# An antibody Fv against a charged helix-and-loop surface

This site posed a problem of mixed chemistry: acidic side chains lay among arginines, aromatic rings and glycine-rich loops, so a binder had to accommodate both charges while covering nonpolar surface. The target was an oxidoreductase C-terminal domain-containing protein from Streptomyces, possibly just one domain of it.

Target: MVLDRAVLGEAQIAGLGRDHDRTTVLGDPATDAFSVLRFKNGRLTCVESVNAPGDHIAARRVLASGNTPGPAEAAEDGFSLRDWAAHTT

Starting Fv: VH: DVKLVESGGGLVKLGGSLKLSCAASGFTFSDYRMSWVRQTPEKRLELVAVINSVGDYTYYPDTVKGRFTISRDNAQNTLYLQMSSLKSEDTALYYCARIDVSYYYALGYWGQGTTLTVSS VL: DVVMTQTPLSLPVSLGDQASISCRSSQSIVHSDGKTFLHWYLQKPGQSPKLLIYKVSNLFSGVPDRFSGSGSGTDFTLKISRVEAEDLGVYFCSQYFKNPTTFGGGTKLEIK

Backbone model:
């Protein structure tokens, strides 16, 4: 699923991703809580979260650490950005 | 079928260097975080290194930090471990292992290992 | 480092016996969200370790249901309801809570 910027205008944003080549959605955009992960060259560059403050806090920590998930890892069933921020070696 | 095959082990003198390789097949290598784990002669398992899918994040425990370098070549489906300043406690069977997010970061698949012996 | 301590070091059994293996961590490995990334591996004679149980109690693909895992906090248990010859080998627990990931010292399941 690909979301345009009109849907994300009210999002909490971590990082800056003017230029991206892959996206992944966590949660369900048909509901009121989800996040959009944007990647460039296999690296997470931006997370935009709608009514998902746990994802936003995790995203800030993950981006600051430099230990980011790859696009395929973020697309795995059961992936959690909060788990990634807390546990990933 | 996932397959990991280590090579490059051998007998090395104290302070020496050696590079291990791990050939990966049966899965999209560039999608996965990879690790090296060693098994000592006492049969204890120890993490040696971790590398992310693109190769720009690595982790080393203090026991090997500064002496060992993990790297990968995603075009060749190969994982590497460059070891230097080798000590007798580095003698072990070295395994290449895939880290699986879907199994909650367990080491889902292991190779058969390659042996490093450090002699005095 | 989080130290993982397994008991017993050796567990002699007869085929068909129930077996129980303990793994204890030097600190709680339960995250604030309740998740515990505690895994078990089996290394059969002459083989590399293989994933057996992940996240305390979930059986890896192909693992028979005579295996079970349980525990929380610092105290974890692997049980085999009826030991078969293919179950013999060394069992390792591991934690993925803090870097570096660490392993227990192993428990050798062997015939009396």
């Amino acid at each position: 699923m690909v979301l345009d910027r009109a849907v994300l205008g009210e999002a909490q944003i971590a990082g800056l991703g003017r230029d991206h080549d892959r996206t992944t959605v966590l949660g369900d955009p048909a509901t009121d809580a989800f996040s959009v992960l944007r990647f460039k060259n296999g690296r997470l560059t931006c997370v935009e979260s709608v009514n998902a403050p746990g994802d936003h806090i995790a995203a800030r920590r993950v981006l600051a650490s430099g230990n980011t998930p790859g696009p395929a890892e973020a697309a795995e069933d059961g992936f959690s950005l909060r788990d990634w921020a807390a546990h990933t070696t | 079928d996932v397959k990991l095959v280590e090579s490059g082990g051998g007998l090395v003198k104290l302070g020496g260097s050696l590079k291990l390789s791990c050939a990966a097949s049966g899965f999209t290598f560039s999608d996965y975080r990879m690790s090296w784990v060693r098994q000592t002669p006492e049969k204890r398992l120890e993490l040696v290194a971790v590398i992310n899918s693109v190769g720009d994040y690595t982790y080393y425990p203090d026991t090997v930090k500064g002496r060992f370098t993990i790297s990968r070549d995603n075009a060749q489906n190969t994982l590497y471990l460059q070891m230097s300043s080798l000590k007798s406690e580095d003698t072990a069977l070295y395994y290449c292992a895939r880290i699986d997010v879907s199994y909650y970061y367990a080491l889902g698949y292991w190779g058969q290992g390659t042996t490093l012996t450090v002699s005095s | 480092d989080v130290v993982m301590t397994q008991t017993p070091l050796s567990l002699p059994v007869s085929l068909g016996d129930q077996a129980s293996i303990s793994c204890r961590s030097s600190q709680s490995i339960v995250h604030s969200d309740g998740k515990t990334f505690l895994h078990w591996y089996l290394q059969k004679p002459g083989q590399s370790p293989k994933l057996l149980i992940y996240k305390v109690s979930n059986l890896f693909s192909g693992v028979p249901d005579r295996f079970s895992g349980s525990g929380s906090g610092t105290d974890f248990t692997l049980k085999i309801s009826r030991v078969e010859a293919e179950d013999l080998g060394v069992y390792f627990c591991s934690q993925y809570f803090k870097n570096p990931t660490t392993f227990g010292g192993g428990t050798k399941l062997e015939i009396k």

Every structure and binding effect here came from a prediction model and is a plausible guess, not a measurement. H: and L: mark the antibody's heavy and light chains, each numbered sequentially; unprefixed residues are the target's. Each mutant was compared with the parent sequence, meaning the best design up to that point.

## 1. H:R33Y + L:H31T

H:Arg33 in CDR-H1 formed a salt bridge with Glu73, lay against Trp84 and hydrogen-bonded to Asn67 and the Thr89 backbone. L:His31 in CDR-L1 touched Ala86 and His87. Once both changes were introduced, the Fv became a far weaker binder in the prediction. No reliable complex emerged, and either change could have been responsible.

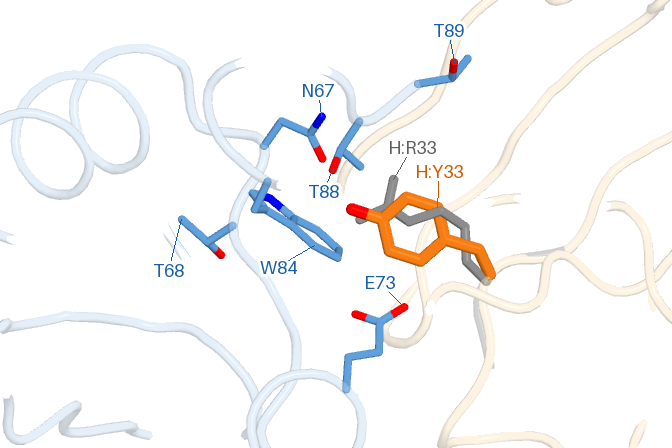
H:R33Y overlaid on the parent's pose near Asn67, Glu73 and Trp84, with the old side chain gray, the new orange and target residues blue. The close-ups each come from a single predicted structure, whose polar contacts are dashed; the text counts only contacts that most of the models share.

## 2. H:V54D + H:Y105L

H:Val54 in CDR-H2 rested on Gly42, and H:Tyr105 in CDR-H3 on Trp84. With these changes in place, predicted binding fell steeply. The model could not place the Fv convincingly. Putting a charge at a nonpolar contact and removing an aromatic ring were both plausible costs.

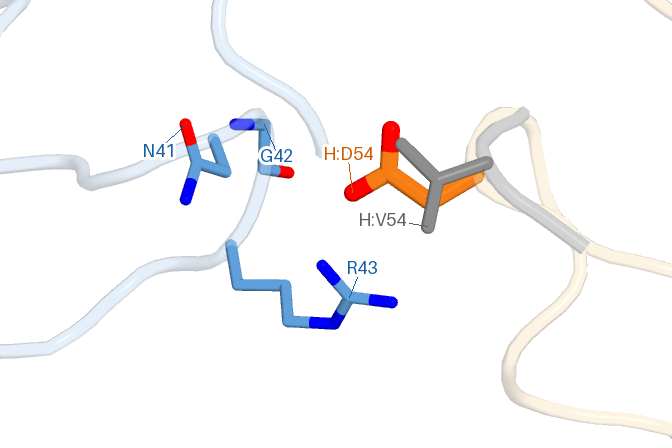
H:V54D overlaid on the parent's pose beside Asn41, Gly42 and Arg43.

## 3. H:R33N

This change tested H:Arg33, the partner of Glu73 and Trp84, on its own. With asparagine there, the Fv was predicted to grip the target far worse. Its placement became uncertain, perhaps because a short amide could not span the same partners.

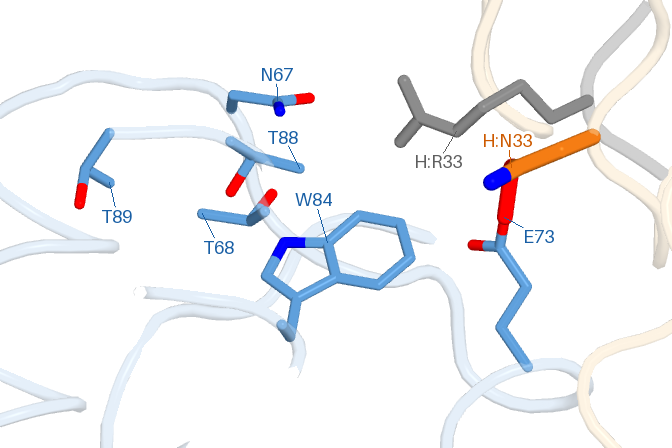
H:R33N with Asn67, Glu73 and Trp84.

## 4. H:Y57H + H:V101R

H:Tyr57 in CDR-H2 lay against Asn67, while H:Val101 in CDR-H3 touched Glu73 and Glu76. If the Fv took on both changes, the model suggested, engagement would be severely impaired. No dependable pose remained, although arginine might have seemed a natural partner for two glutamates.

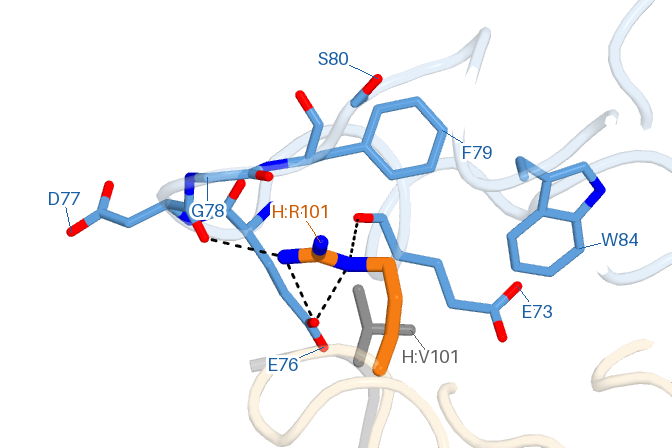
H:V101R among Glu73, Glu76, Phe79 and Trp84.

## 5. H:Y57H

Here the tyrosine against Asn67 was replaced alone. The predicted affinity went up, and this mutant became the parent sequence. Histidine kept the Asn67 contact while H:Arg33 lost its hydrogen bond to that residue, so the contacts did not explain the gain. The result did implicate H:V101R in the previous loss.

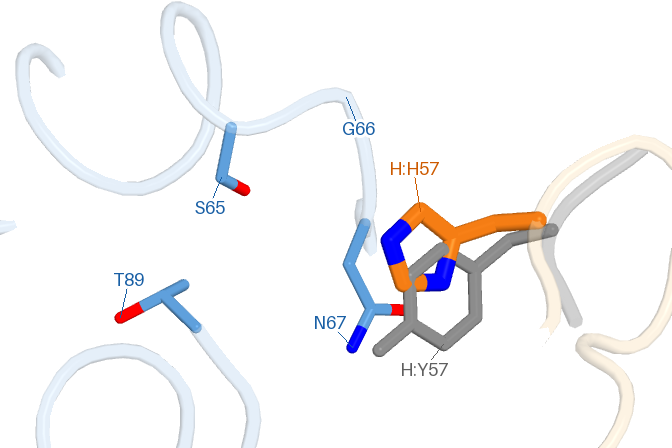
H:Y57H beside Ser65, Gly66 and Asn67.

## 6. H:H57Y + H:V101M

This mutant restored the tyrosine facing Asn67 and lengthened H:Val101, which now touched Phe79 as well as Glu73 and Glu76. Once both were introduced, the Fv became a much weaker predicted binder, without a trustworthy pose. The starting design had docked with that tyrosine, so methionine was the likelier cause, perhaps being too long for the space.

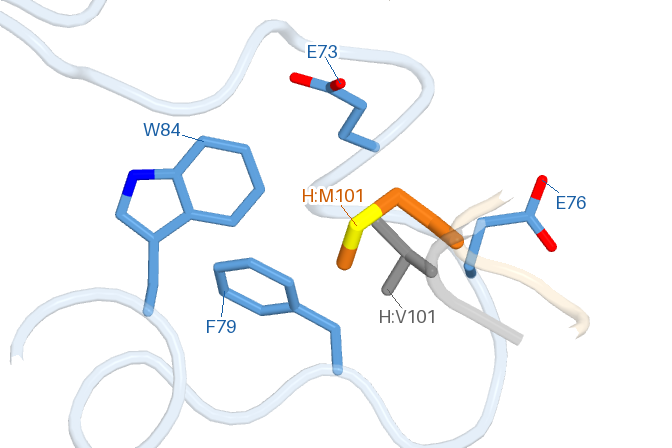
H:V101M among Glu73, Glu76, Phe79 and Trp84.

## 7. H:D31R + H:S102L

H:Asp31 in CDR-H1 touched Ala72, and H:Ser102 in CDR-H3 hydrogen-bonded to Glu76. With the pair in place, computed binding dropped sharply and the docking became unreliable. Leucine had no hydroxyl to offer Glu76, but the charge reversal could have mattered just as much.

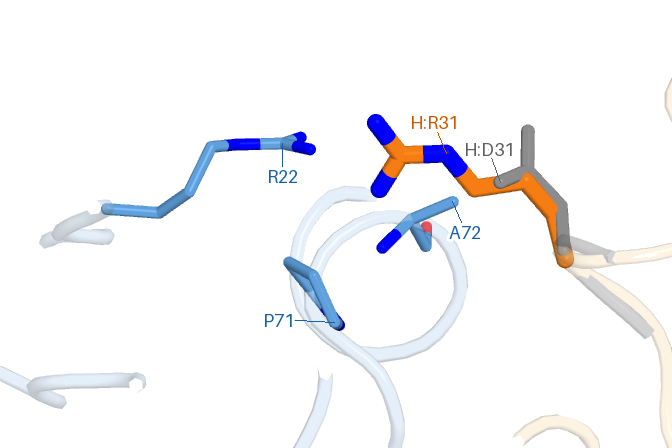
H:D31R overlaid on the parent's pose near Arg22, Pro71 and Ala72.

## 8. H:N52Q

H:Asn52 in CDR-H2 only grazed Asn67. With glutamine, one methylene longer, the modelled grip was far worse. No credible complex formed, a loss that such a marginal contact did not explain.

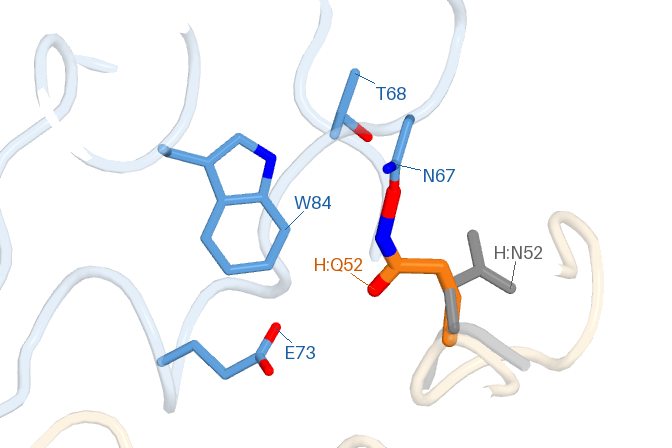
H:N52Q with Asn67, Thr68, Glu73 and Trp84.

## 9. H:Y105V

The H:Tyr105 ring lay against Trp84. If the Fv took on valine there, its engagement was expected to be badly impaired. The pose was no longer well defined. Together with the earlier leucine mutant, this suggested that a smaller aliphatic group could not replace a broad ring against the indole.

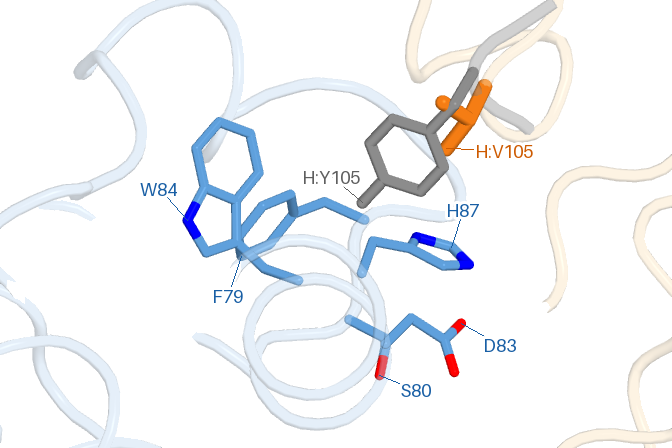
H:Y105V near Phe79, Asp83, Trp84 and His87.

## 10. H:D31F + H:H57N

H:Asp31 contacted Ala72, and H:His57 contacted Asn67. For this pair, the affinity forecast was far down, with no convincing arrangement of the complex. Both bulky replacements of H:Asp31 had now accompanied large losses, but neither had been tested alone.

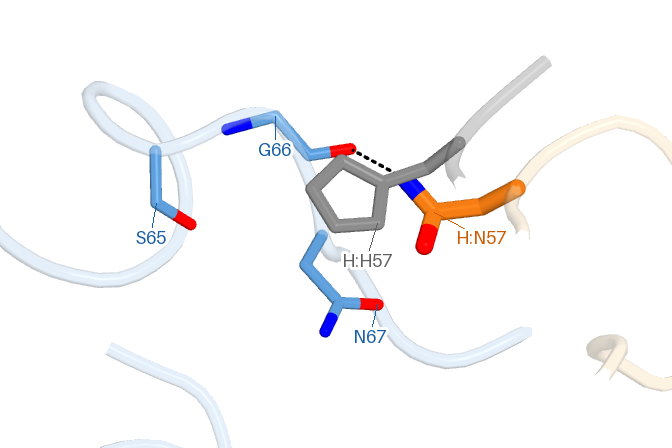
H:H57N beside Ser65, Gly66 and Asn67.

## 11. L:F37N

L:Phe37 in CDR-L1 covered Asp83 and His87 on one target helix. Once asparagine was introduced, the Fv became a far weaker binder by prediction and had no secure placement. A small polar amide probably left that helix face poorly covered.

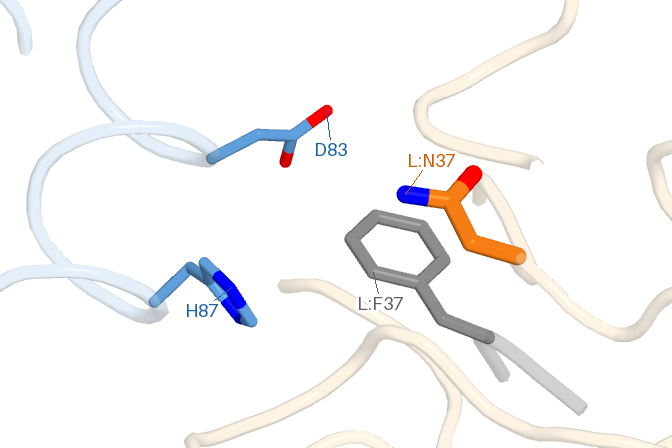
L:F37N facing Asp83 and His87.

## 12. L:F37W + L:Y96N

The same phenylalanine was enlarged, and L:Tyr96 in CDR-L3, which touched His87 and Thr88, was shortened. With both in place, predicted binding stayed about level, and the parent sequence was kept.

Tryptophan retained Asp83 and His87, consistent with a need for an aromatic ring, while asparagine touched only His87. H:Arg33 gained a hydrogen bond to His87, and H:Val50 and H:Tyr59 met Thr89, but L:Lys35 stopped packing against Asp83. Gains and losses may have cancelled.

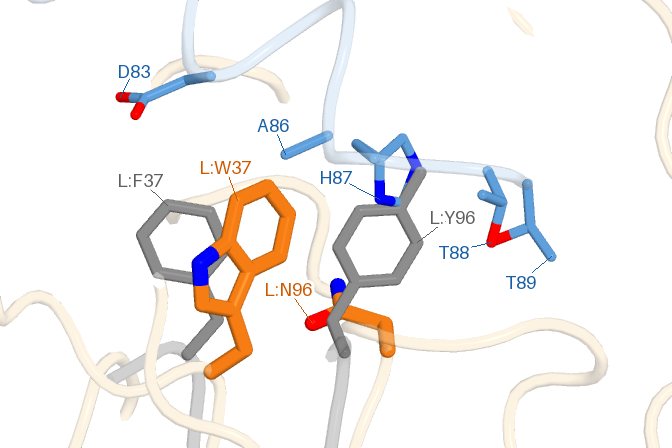
L:F37W + L:Y96N with Asp83, His87, Thr88 and Thr89.

## 13. H:R33S + L:H31M

In this parent, H:Arg33 leaned on Trp84, and L:His31 on Ala86 and His87. With both changes, the Fv was predicted to grip the target worse. Serine hydrogen-bonded to Glu73 but lost Trp84, methionine kept only Ala86, and H:Tyr105 picked up Asp83. The complex thus survived without arginine, though the new contacts apparently did not repay those lost with the two target rings.

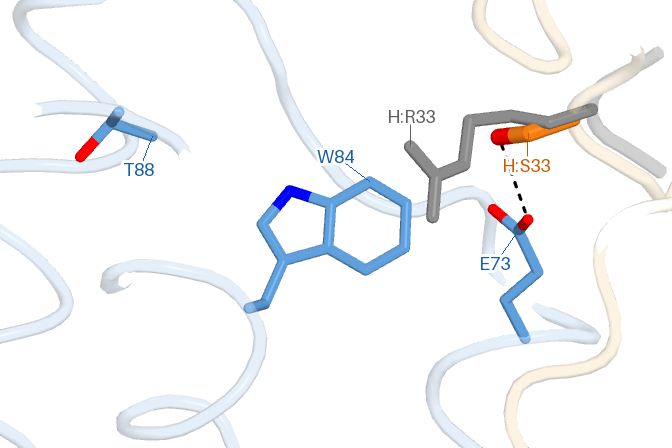
H:R33S with Glu73, Trp84 and Thr88.

## 14. H:D56E + H:V101D

H:Asp56 in CDR-H2 formed a salt bridge with Arg43, and H:Val101 sat against Glu73, Glu76 and Phe79. If the Fv took on these changes, modelled engagement would be greatly impaired. No pose could be trusted. A carboxylate between two glutamates was the obvious suspect, although lengthening Arg43's partner may also have hurt.

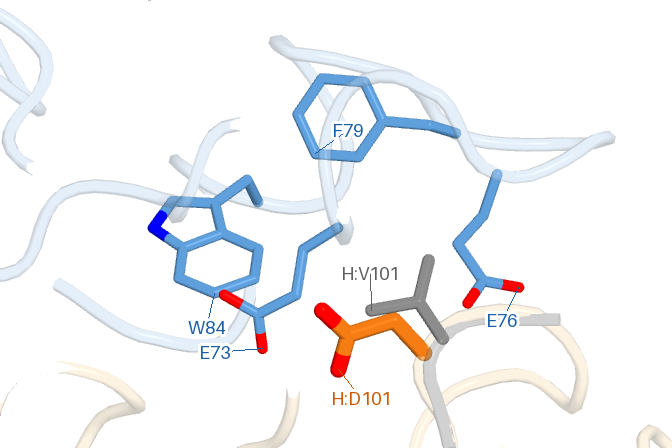
H:V101D overlaid on the parent's pose among Glu73, Glu76 and Phe79.

## 15. H:D100T + L:D33E

H:Asp100 in CDR-H3 had no consistent target contact, while L:Asp33 in CDR-L1 sat near the like charge of Asp83. Predicted affinity moved up, and both changes entered the parent sequence.

The longer glutamate remained near Asp83 but reached Arg82, packing against it and forming a salt bridge. Threonine just brushed Glu76, and new hydrogen bonds involving backbone joined H:Arg33 to Glu73 and H:Ser102 to Glu76. The salt bridge and the removal of a charge near the acidic patch could each have helped.

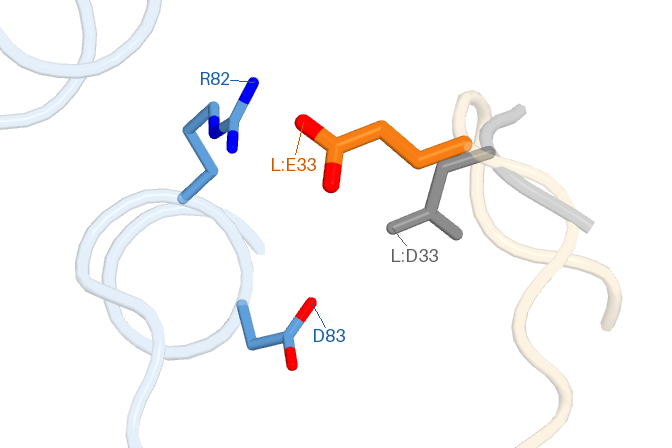
L:D33E beside Arg82 and Asp83.

## 16. H:N52Q + L:E33D

H:Asn52 still skimmed Asn67, and L:Glu33 paired with Arg82. Once both changes were introduced, the Fv became a weaker predicted binder. Glutamine hydrogen-bonded to the Thr68 backbone, while aspartate lost Arg82 and stayed near Asp83. That fitted a need for glutamate's reach, but the glutamine had already been costly alone.

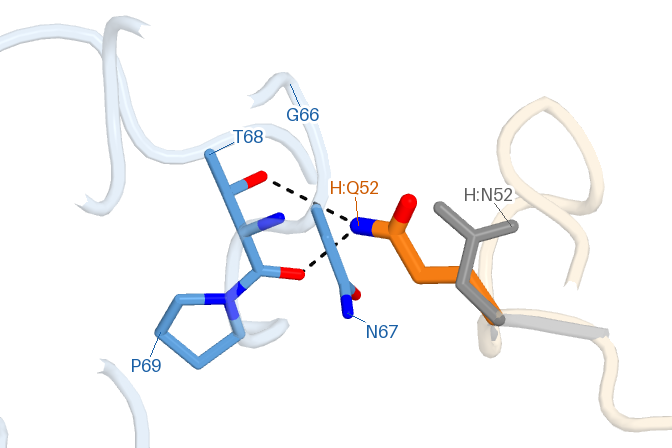
H:N52Q near Gly66, Asn67, Thr68 and Pro69.

## 17. L:F97N + L:P100S

In CDR-L3, L:Phe97 made only glancing contact with His87, and L:Pro100 had no lasting target partner. With these changes in place, computed binding rose, and both were carried forward.

Asparagine packed against His87 and hydrogen-bonded to it, while serine stayed uninvolved. L:His31 regained His87, and L:Ser32 formed hydrogen bonds with Asp83 and His87, although the backbone bond between H:Arg33 and Glu73 disappeared. The richer polar network probably helped, but replacing proline may also have let the loop settle differently.

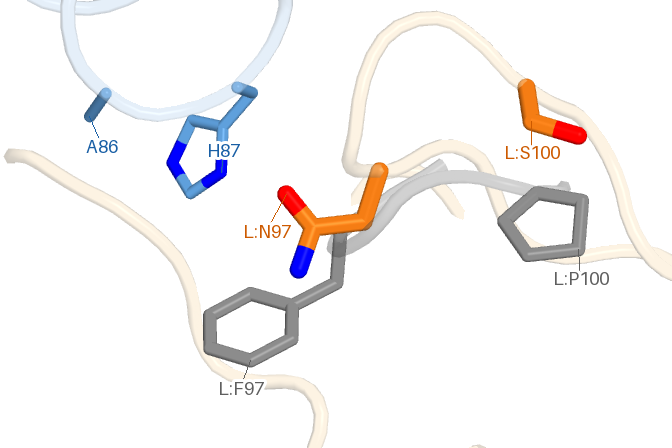
L:F97N + L:P100S with Ala86 and His87.

## 18. H:N52Q + L:F60A

H:Asn52 lay at the fringe of Asn67, and L:Phe60 in CDR-L2 had no persistent target contact. With this pair, the Fv gripped worse in the model, and the parent sequence stood. Glutamine hydrogen-bonded to Asn67 and packed against it and Trp84; alanine remained out of contact. These additions did not explain the loss, though all three mutants carrying this glutamine had fared poorly.

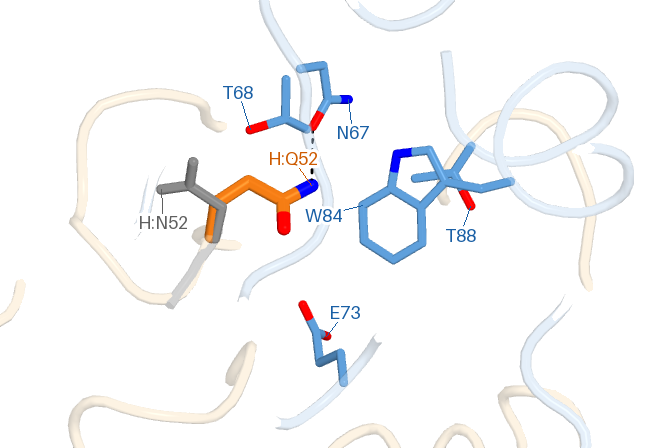
H:N52Q with Asn67, Thr68, Glu73 and Trp84.

## What the target wanted

The best design was mutant 17, carrying H:Y57H + H:D100T + L:D33E + L:F97N + L:P100S. Its interface was confidently modelled, and it was predicted to bind far better than the starting Fv.

Final Fv: VH: DVKLVESGGGLVKLGGSLKLSCAASGFTFSDYRMSWVRQTPEKRLELVAVINSVGDHTYYPDTVKGRFTISRDNAQNTLYLQMSSLKSEDTALYYCARITVSYYYALGYWGQGTTLTVSS VL: DVVMTQTPLSLPVSLGDQASISCRSSQSIVHSEGKTFLHWYLQKPGQSPKLLIYKVSNLFSGVPDRFSGSGSGTDFTLKISRVEAEDLGVYFCSQYNKNSTTFGGGTKLEIK

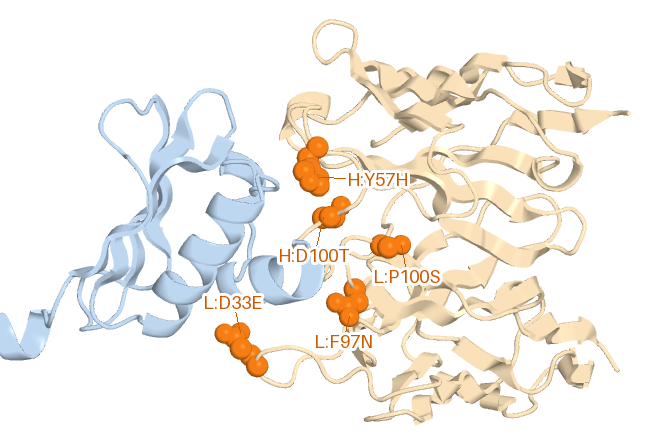
The final complex, with the target pale blue, the binder pale orange and side chains differing from the start shown as orange spheres.

On the heavy chain, the predictions favored H:Arg33 spanning Glu73 and Trp84, the H:Tyr105 ring against Trp84, compact H:Val101 beside Phe79 and H:His57 against Asn67. H:Asp56 paired with Arg43 and H:Ser102 with Glu76, though neither was tested alone.

On the light chain, they favored an aromatic residue at L:37 over Asp83 and His87, an acid at L:33 long enough to reach Arg82, and polar partners for His87 such as L:Asn97 and L:Ser32. L:Lys35 supplied a countercharge to Asp83. The adopted changes at L:33 and L:97 came alongside H:Thr100 and L:Ser100, respectively, so the credit was shared.

The predictions argued against long or charged side chains at H:101, glutamine at H:52, replacing H:Arg33, and exchanging the rings at H:105 or L:37 for small side chains. Neither a nearby opposite charge nor an extra hydrogen bond guaranteed better predicted binding.